A nanobody against a TadG-like pilus-assembly protein

A phenylalanine lay at the middle of this site, on a strand that continued through an aspartate to an arginine, beside a helix bearing glutamates and a valine. The target was the Flp pilus-assembly TadG-like N-terminal domain-containing protein of Candidatus Aquiluna sp. IMCC13023, possibly just one domain of it. Every structure and every effect on binding here was computed, and none was measured.

The target sequence was: MLLLSAVSIATSLALERTRLQVVADLGSLTAADTLRGLISGIPCENAELIAVSNGSFLDSCRIVGSDASVELTKHSGFVELFAFSDAGSPTD

The starting nanobody was: QVQLQESGGGLEQPGGSLRLSCATSGVGFKLGDSGWYRQAPGKQRELVATFDVLGIRDYADFVEGRFTISRDNAKNTVYLQMNGLRPEDTAVYYCHARVFFLDTDSIDKYWGQGTQVTVSS

This is the structural model for those sequences.
């Protein structure tokens, strides 16, 4: 019973981590698209809306050259999950 | 360049009330998601309440409707109104904010120094 419960909790956290990573990738891509002018707005503000709209927080956002880097966190009970993503625009 | 400063903590009796404030000072910023965390001695830091950029408020289950988070955007200040205080609410309370810096188009996470809340029996 305890081993089966631990495996179920670990599987659920792994799925949540994967979902958070997808949101982080979307956030960095959205910021990069905004930087390129494909989306209106401000790159890190757009990334913030992505994170919040998907139940997470944008802890860090940086624009360096044509690249956007984000760090997201999400609370799952007493556990805090993290995801990082970098998105660079190809040479425009 | 940005500092978060908590105030409003102190000693209270069970059933009492306290209002915590977290003022954010600095230039060229907007507040993002904000929140309150607490840490009792020997325990892990735990989330108490959040106020996100969409204005949605969320609370930990142990709050049980006793606390209310609010924000005054004109003053860049986040509040936690704490009613029905219990001895188990005794902890250091930290405010937490994500801050957007307009001139650099960047976001960073900041913590306050903490304010002690003590509820005696």
């Amino acid at each position: 019973m305890l081993l089966l419960s631990a495996v179920s909790i670990a599987t659920s956290l792994a799925l949540e981590r994967t979902r958070l990573q997808v949101v982080a990738d979307l956030g960095s891509l959205t910021a990069a698209d905004t930087l390129r002018g494909l989306i209106s707005g401000i790159p890190c503000e757009n990334a913030e809306l992505i994170a919040v709209s998907n139940g997470s927080f944008l802890d860090s956002c940086r624009i360096v050259g044509s690249d956007a880097s984000v760090e997201l966190t999400k609370h799952s009970g007493f556990v805090e999950l993290f995801a990082f993503s970098d998105a660079g625009s190809p040479t425009d | 360049q940005v500092q978060l400063q908590e105030s409003g903590g102190g000693l209270e009796q069970p059933g009492g009330s306290l209002r915590l404030s977290c003022a954010t000072s600095g230039v060229g910023f907007k507040l993002g998601d904000s929140g309150w965390y607490r840490q009792a001695p020997g325990k892990q830091r735990e989330l108490v309440a959040t106020f996100d950029v969409l204005g949605i408020r969320d609370y930990a289950d142990f709050v049980e409707g006793r606390f209310t988070i609010s924000r005054d955007n004109a003053k860049n200040t986040v509040y936690l109104q704490m009613n029905g205080l219990r001895p188990e609410d005794t902890a250091v309370y930290y405010c937490h904010a994500r801050v957007f810096f307009l001139d650099t188009d960047s976001i960073d996470k900041y913590w306050g120094q903490g304010t002690q809340v003590t509820v005696s029996s």

Numbering ran sequentially along each chain, with no antibody scheme. The binder's CDR3 lay along the target's strand from F57 to R62, CDR2 met the helix around target V52, and the framework touched target H75. Each variant was made from the best design so far, the incumbent, and compared with it.

The first variant changed D to F at position 33 and R to Y at position 98. Binder D33 had rested on target F57, near the like charge of E48. R98 had lain across target F57, L58 and D59, with a salt bridge to D59 and a hydrogen bond to T73. My guess from the prediction was that the pair weakened binding greatly. No reliable pose emerged. Losing the salt bridge or crowding F57 with new rings could each have been responsible.

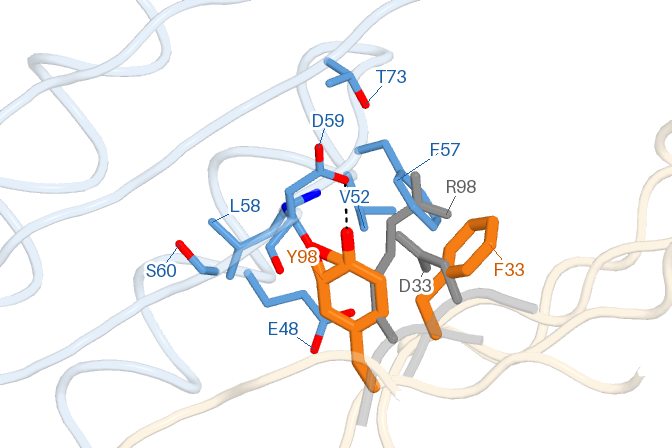
R to Y at position 98 and D to F at position 33 near target E48, F57 and D59, with old side chains gray, new ones orange and target residues blue. These views use one predicted model apiece and draw its polar contacts as dashes; a bond that most other predictions lack is treated as absent in the text.

Next came S to W at position 106 with K to H at position 109. S106 had only grazed target C44, C61 and R62, while K109 had held target D59 through packing, a salt bridge and a backbone hydrogen bond. Applied to this binder, the pair was predicted to be highly detrimental. The nanobody could not be placed with confidence. Tryptophan may have been too large, though its effect could not be separated from the histidine's.

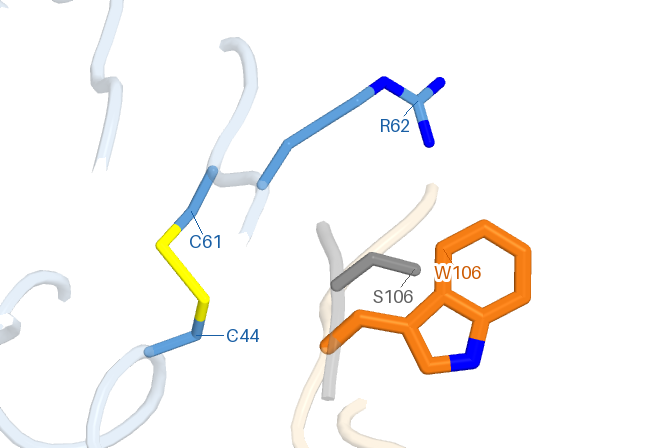
S to W at position 106, with target C44, C61 and R62.

In CDR1, K to Y at position 30 replaced a lysine that had formed a salt bridge with target E45. When it was introduced into the incumbent, predicted binding was sharply weakened. The complex had no dependable arrangement, which suggested that this acidic part of the helix favored a positive partner.

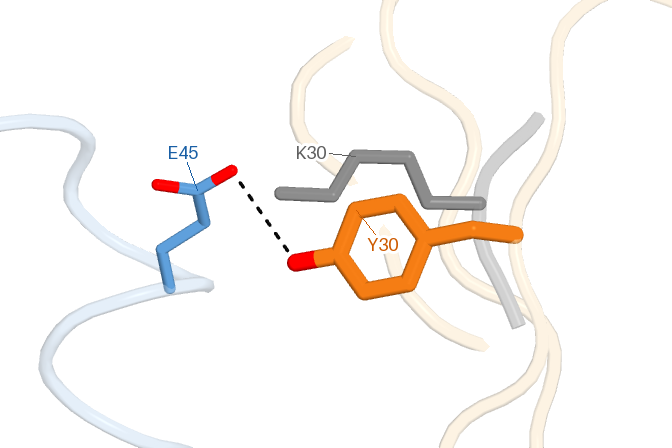
K to Y at position 30, with target E45.

R to K at position 98 kept the charge of the arginine that spanned target F57 to D59 and reached T73. The computed result was much weaker binding, without a trustworthy pose. Charge alone was apparently insufficient. Arginine's flat guanidinium group can both pack against a ring and donate several hydrogen bonds, which lysine imitates poorly.

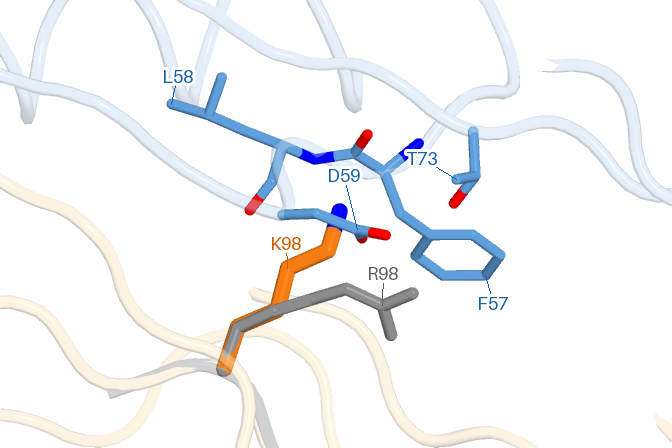
R to K at position 98, laid onto the earlier design's pose, with target F57, L58, D59 and T73.

D to S at position 108 replaced the salt-bridge partner of target R62. This edit was predicted to be detrimental to binding. The serine merely brushed target D59, and binder R98 lost its packing on target L58. A short, neutral side chain probably could not stand in for the charge pair.

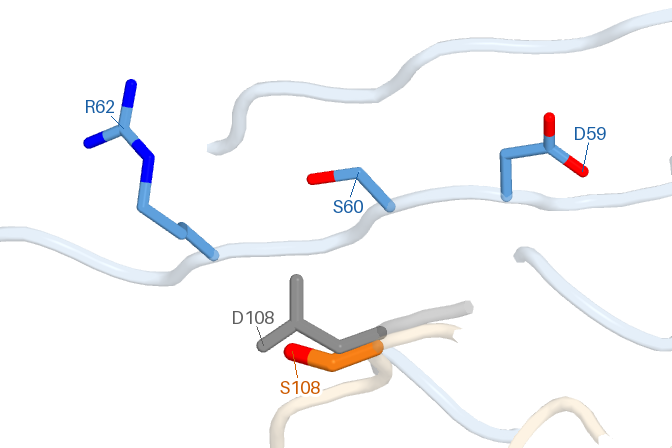
D to S at position 108, with target D59, S60 and R62.

Another variant combined D to V at position 33 with D to V at position 105. D33 had sat against target F57, and D105 had packed on target I42, P43 and C44 while hydrogen bonding to the C44 backbone. With both introduced, modelled binding fell steeply and the pose became uncertain. Valine has no side-chain hydrogen bond to offer C44, but either edit might have done the damage.

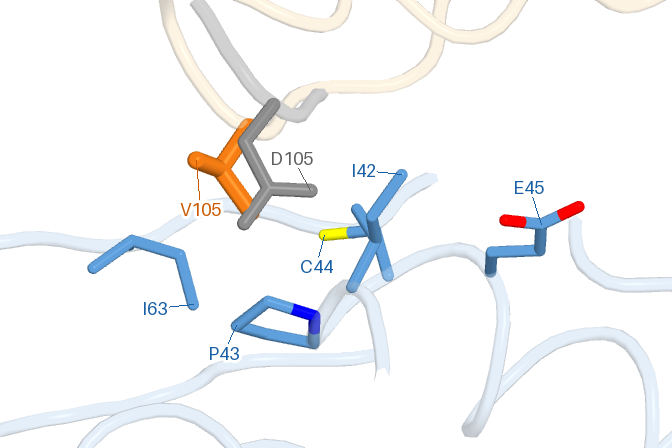
D to V at position 105, with target I42, P43, C44 and E45.

D to N at position 108 kept the shape of the aspartate facing target R62 and removed its charge. My reading of the prediction was that binding weakened greatly, with no convincing placement. Together with the serine, this pointed to a need for negative charge, although the contacts did not explain why asparagine fared worse.

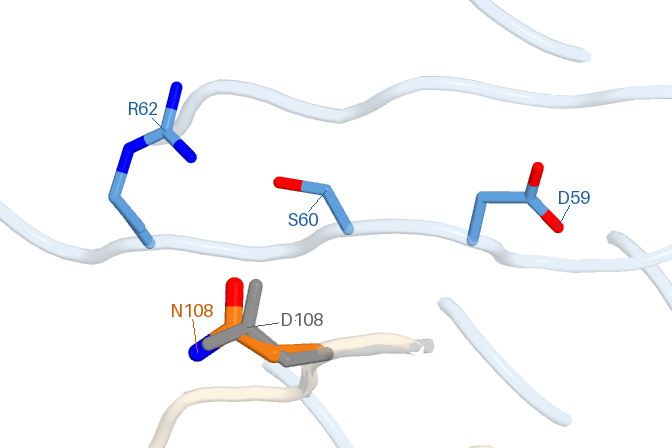
D to N at position 108, with target D59, S60 and R62.

Then I to R at position 56 was paired with K to A at position 109. I56, in CDR2, had made no consistent contact, whereas K109 had been both salt bridged and backbone bonded to target D59. The pair was predicted to be beneficial for binding, and it became the incumbent. R56 formed a hydrogen bond to the backbone of target V52, while A109 made only glancing contact with D59. Arginine's long reach may have supplied a useful anchor, but neither edit was tested alone. The lysine's salt bridge was evidently dispensable in this combination.

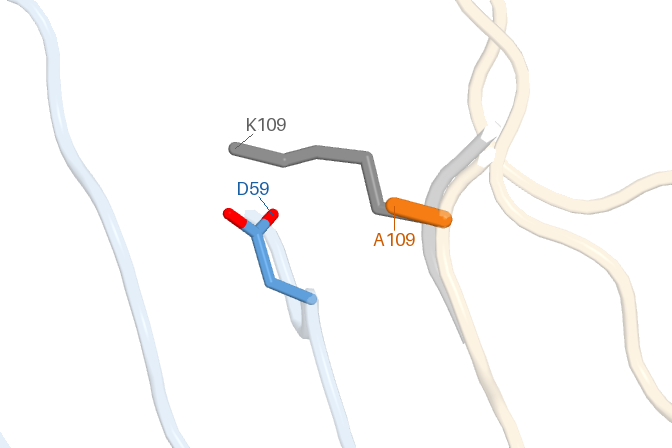
K to A at position 109, with target D59.

D to S at position 33 shortened a side chain that still packed on target F57. When it entered the new incumbent, predicted binding was severely weakened, and no pose could be trusted. Removing an acid near an acidic helix might have seemed harmless, but the aspartate perhaps supported the contact with F57 or the shape of CDR1.

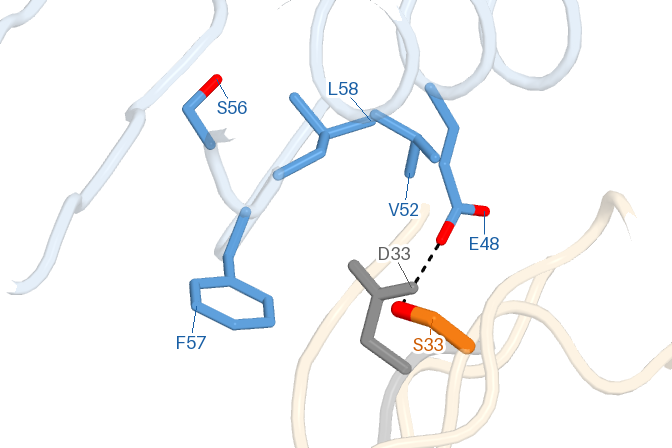
D to S at position 33, with target E48, V52 and F57.

D to P at position 33 came with D to N at position 105, replacing the aspartates against target F57 and target I42 to C44, respectively. The calculation suggested a large loss of binding and gave no settled complex. Proline could have distorted CDR1, and asparagine could have been a poorer acceptor for the C44 backbone. Their shares remained unknown.

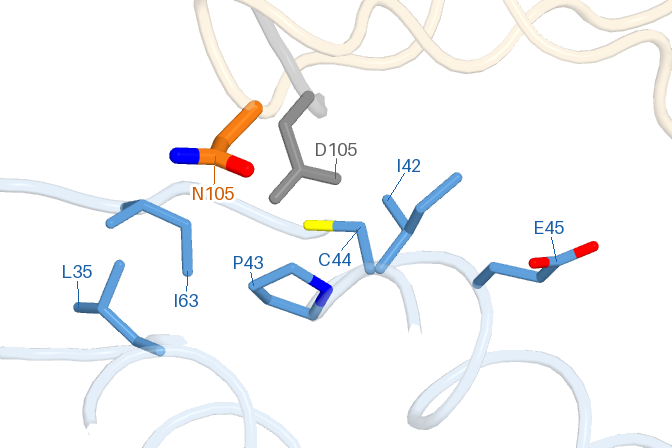
D to N at position 105, with target I42, P43, C44 and E45.

R to F at position 56 exchanged the arginine bonded to the backbone of target V52 for an aromatic ring. Applied to the incumbent, it was predicted to be strongly detrimental, leaving the docking unresolved. Phenylalanine cannot donate that hydrogen bond. The original isoleucine could not either, so the ring may have fitted badly, or the bond may have mattered more once K109 was gone.

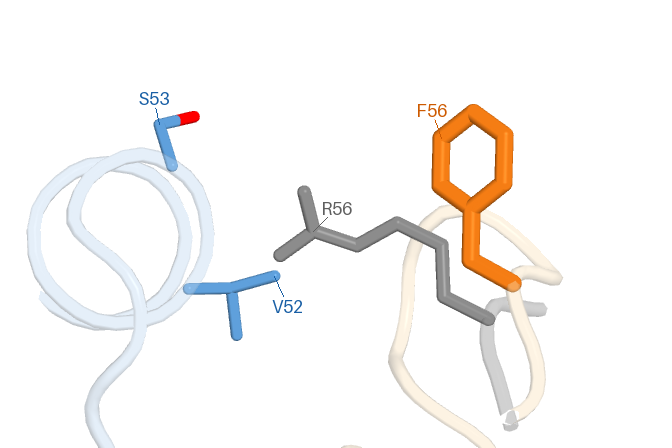
R to F at position 56, with target V52 and S53.

A to P at position 109 altered a residue that had scarcely reached target D59. With this edit introduced, predicted binding improved, and the proline was carried forward. It packed against D59. Its ring probably added contact surface, and its restricted backbone may have steadied CDR3.

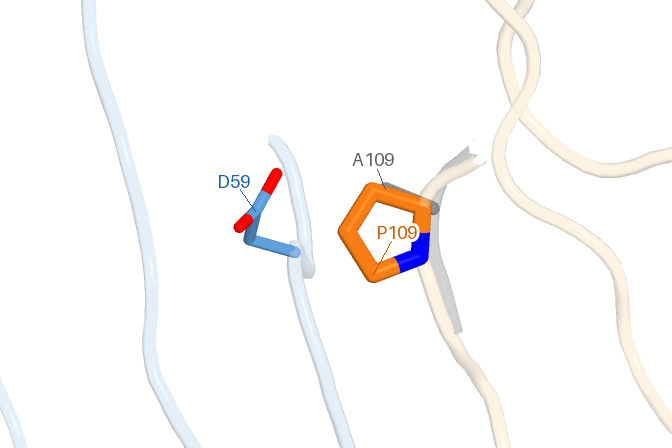
A to P at position 109, with target D59.

The following variant joined D to G at position 52 with D to E at position 108. Binder D52 had packed on target V52, and D108 had paired with target R62. My expectation from the model was much weaker binding, and no credible pose appeared. Glycine removed a packing side chain and may have loosened CDR2, while glutamate kept the charge but may have overreached. Either could account for the result.

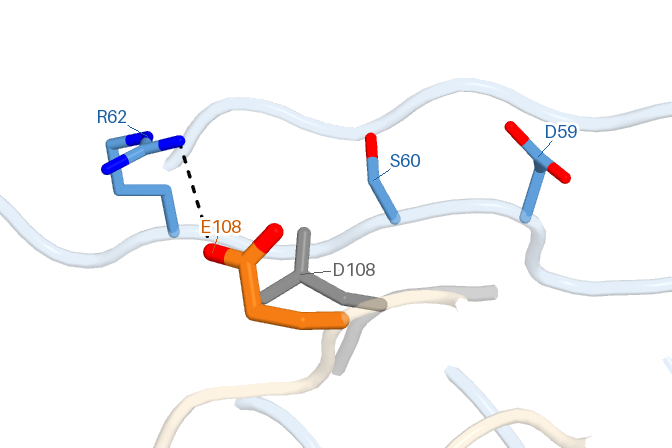
D to E at position 108, with target D59, S60 and R62.

Within CDR2, T to V at position 50 accompanied D to T at position 52. T50 had rested on target F57, and binder D52 on target V52. These edits were predicted to be detrimental to binding. Both new residues packed on the same partners as before, so the contacts offered no clear explanation.

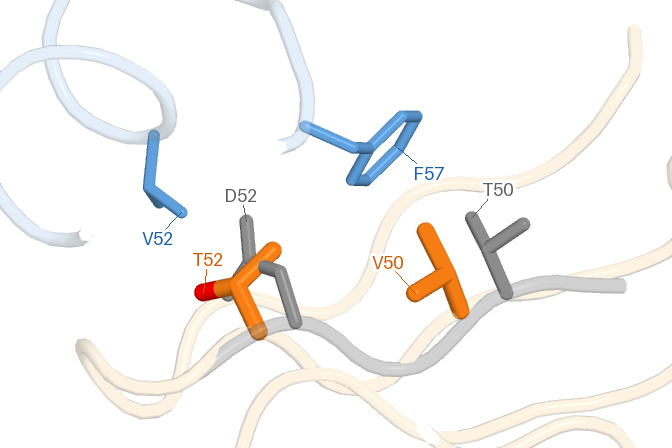
D to T at position 52 and T to V at position 50, with target V52 and F57.

In CDR3, F to R at position 100 was combined with I to L at position 107. F100 had packed on target E45. I107 had touched target C44, E48, L58 and C61, sharing a backbone hydrogen bond with C61. When the pair was introduced, modelled binding improved, and this variant became the incumbent. R100 packed on target C44 and E45 and formed a salt bridge with E45, while binder K30 lost its own bridge to that glutamate. L107 kept the backbone bond and now lay along target L58, D59 and S60. Arginine plausibly suited the acidic helix, and leucine the strand, but the credit could not be divided.

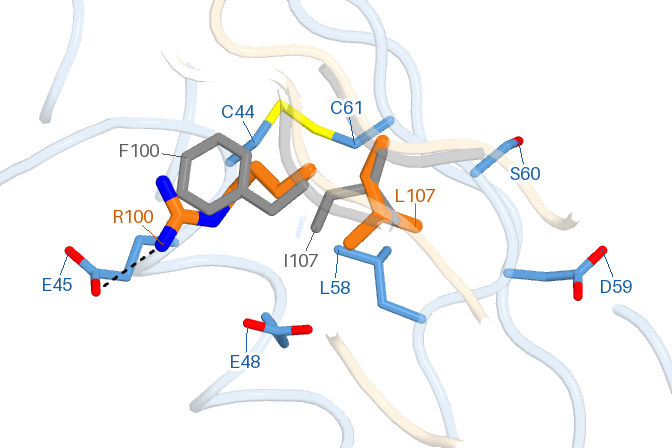
I to L at position 107 and F to R at position 100, with target C44, E45 and L58 through C61.

T to V at position 50 was also tried with D to E at position 52. T50 had packed on target F57, while binder D52 by then only skimmed target V52 and F57. The prediction was that the pair weakened binding greatly. Yet V50 still touched F57, and E52 packed on both V52 and F57. Binder L54 also gained contact with target L49, and R98 bonded to the backbone of target L58. These added contacts did not explain the loss. Both variants carrying V50 fared worse, hinting that threonine's hydroxyl mattered, though that edit was never isolated.

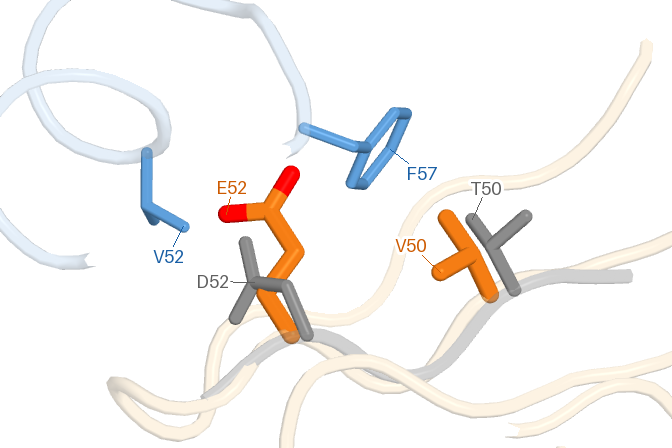
D to E at position 52 and T to V at position 50, with target V52 and F57.

The best design overall carried I to R at position 56, F to R at position 100, I to L at position 107 and, by way of alanine, K to P at position 109. It was predicted to bind far better than the start, with a confidently modelled interface.

Its sequence was: QVQLQESGGGLEQPGGSLRLSCATSGVGFKLGDSGWYRQAPGKQRELVATFDVLGRRDYADFVEGRFTISRDNAKNTVYLQMNGLRPEDTAVYYCHARVRFLDTDSLDPYWGQGTQVTVSS

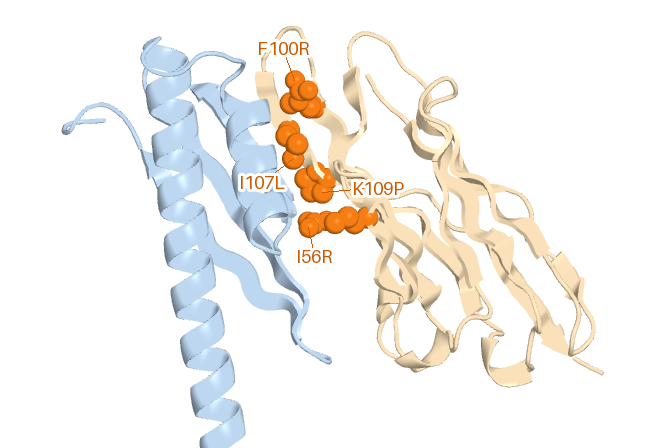
The whole final complex, with the target pale blue, the binder pale orange and side chains that differ from the start as orange spheres.

Taken together, the predictions favored a CDR3 fitted to the target's strand. They preferred arginine at binder position 98 across target F57 and D59, aspartate at 108 facing target R62, and a compact proline at 109 against D59. Leucine at 107, backbone bonded to target C61, was favored jointly with arginine at 100, which gave target E45 a positive partner. Aspartate at 105 held the backbone of target C44, though it was never changed alone.

Outside CDR3, the predictions favored aspartate at 33 and, less certainly, threonine at 50 against target F57, plus arginine at 56 reaching the backbone of target V52. Binder V53 and L54 packed on that valine, and Y37 and L47 met target H75, all without being tested. What the predictions disfavored was neutralizing position 108, replacing D33 or R98, putting aromatic rings at 30 or 56, and altering 50 and 52 together. Even swaps as mild as arginine to lysine or aspartate to asparagine carried a large predicted cost on this surface.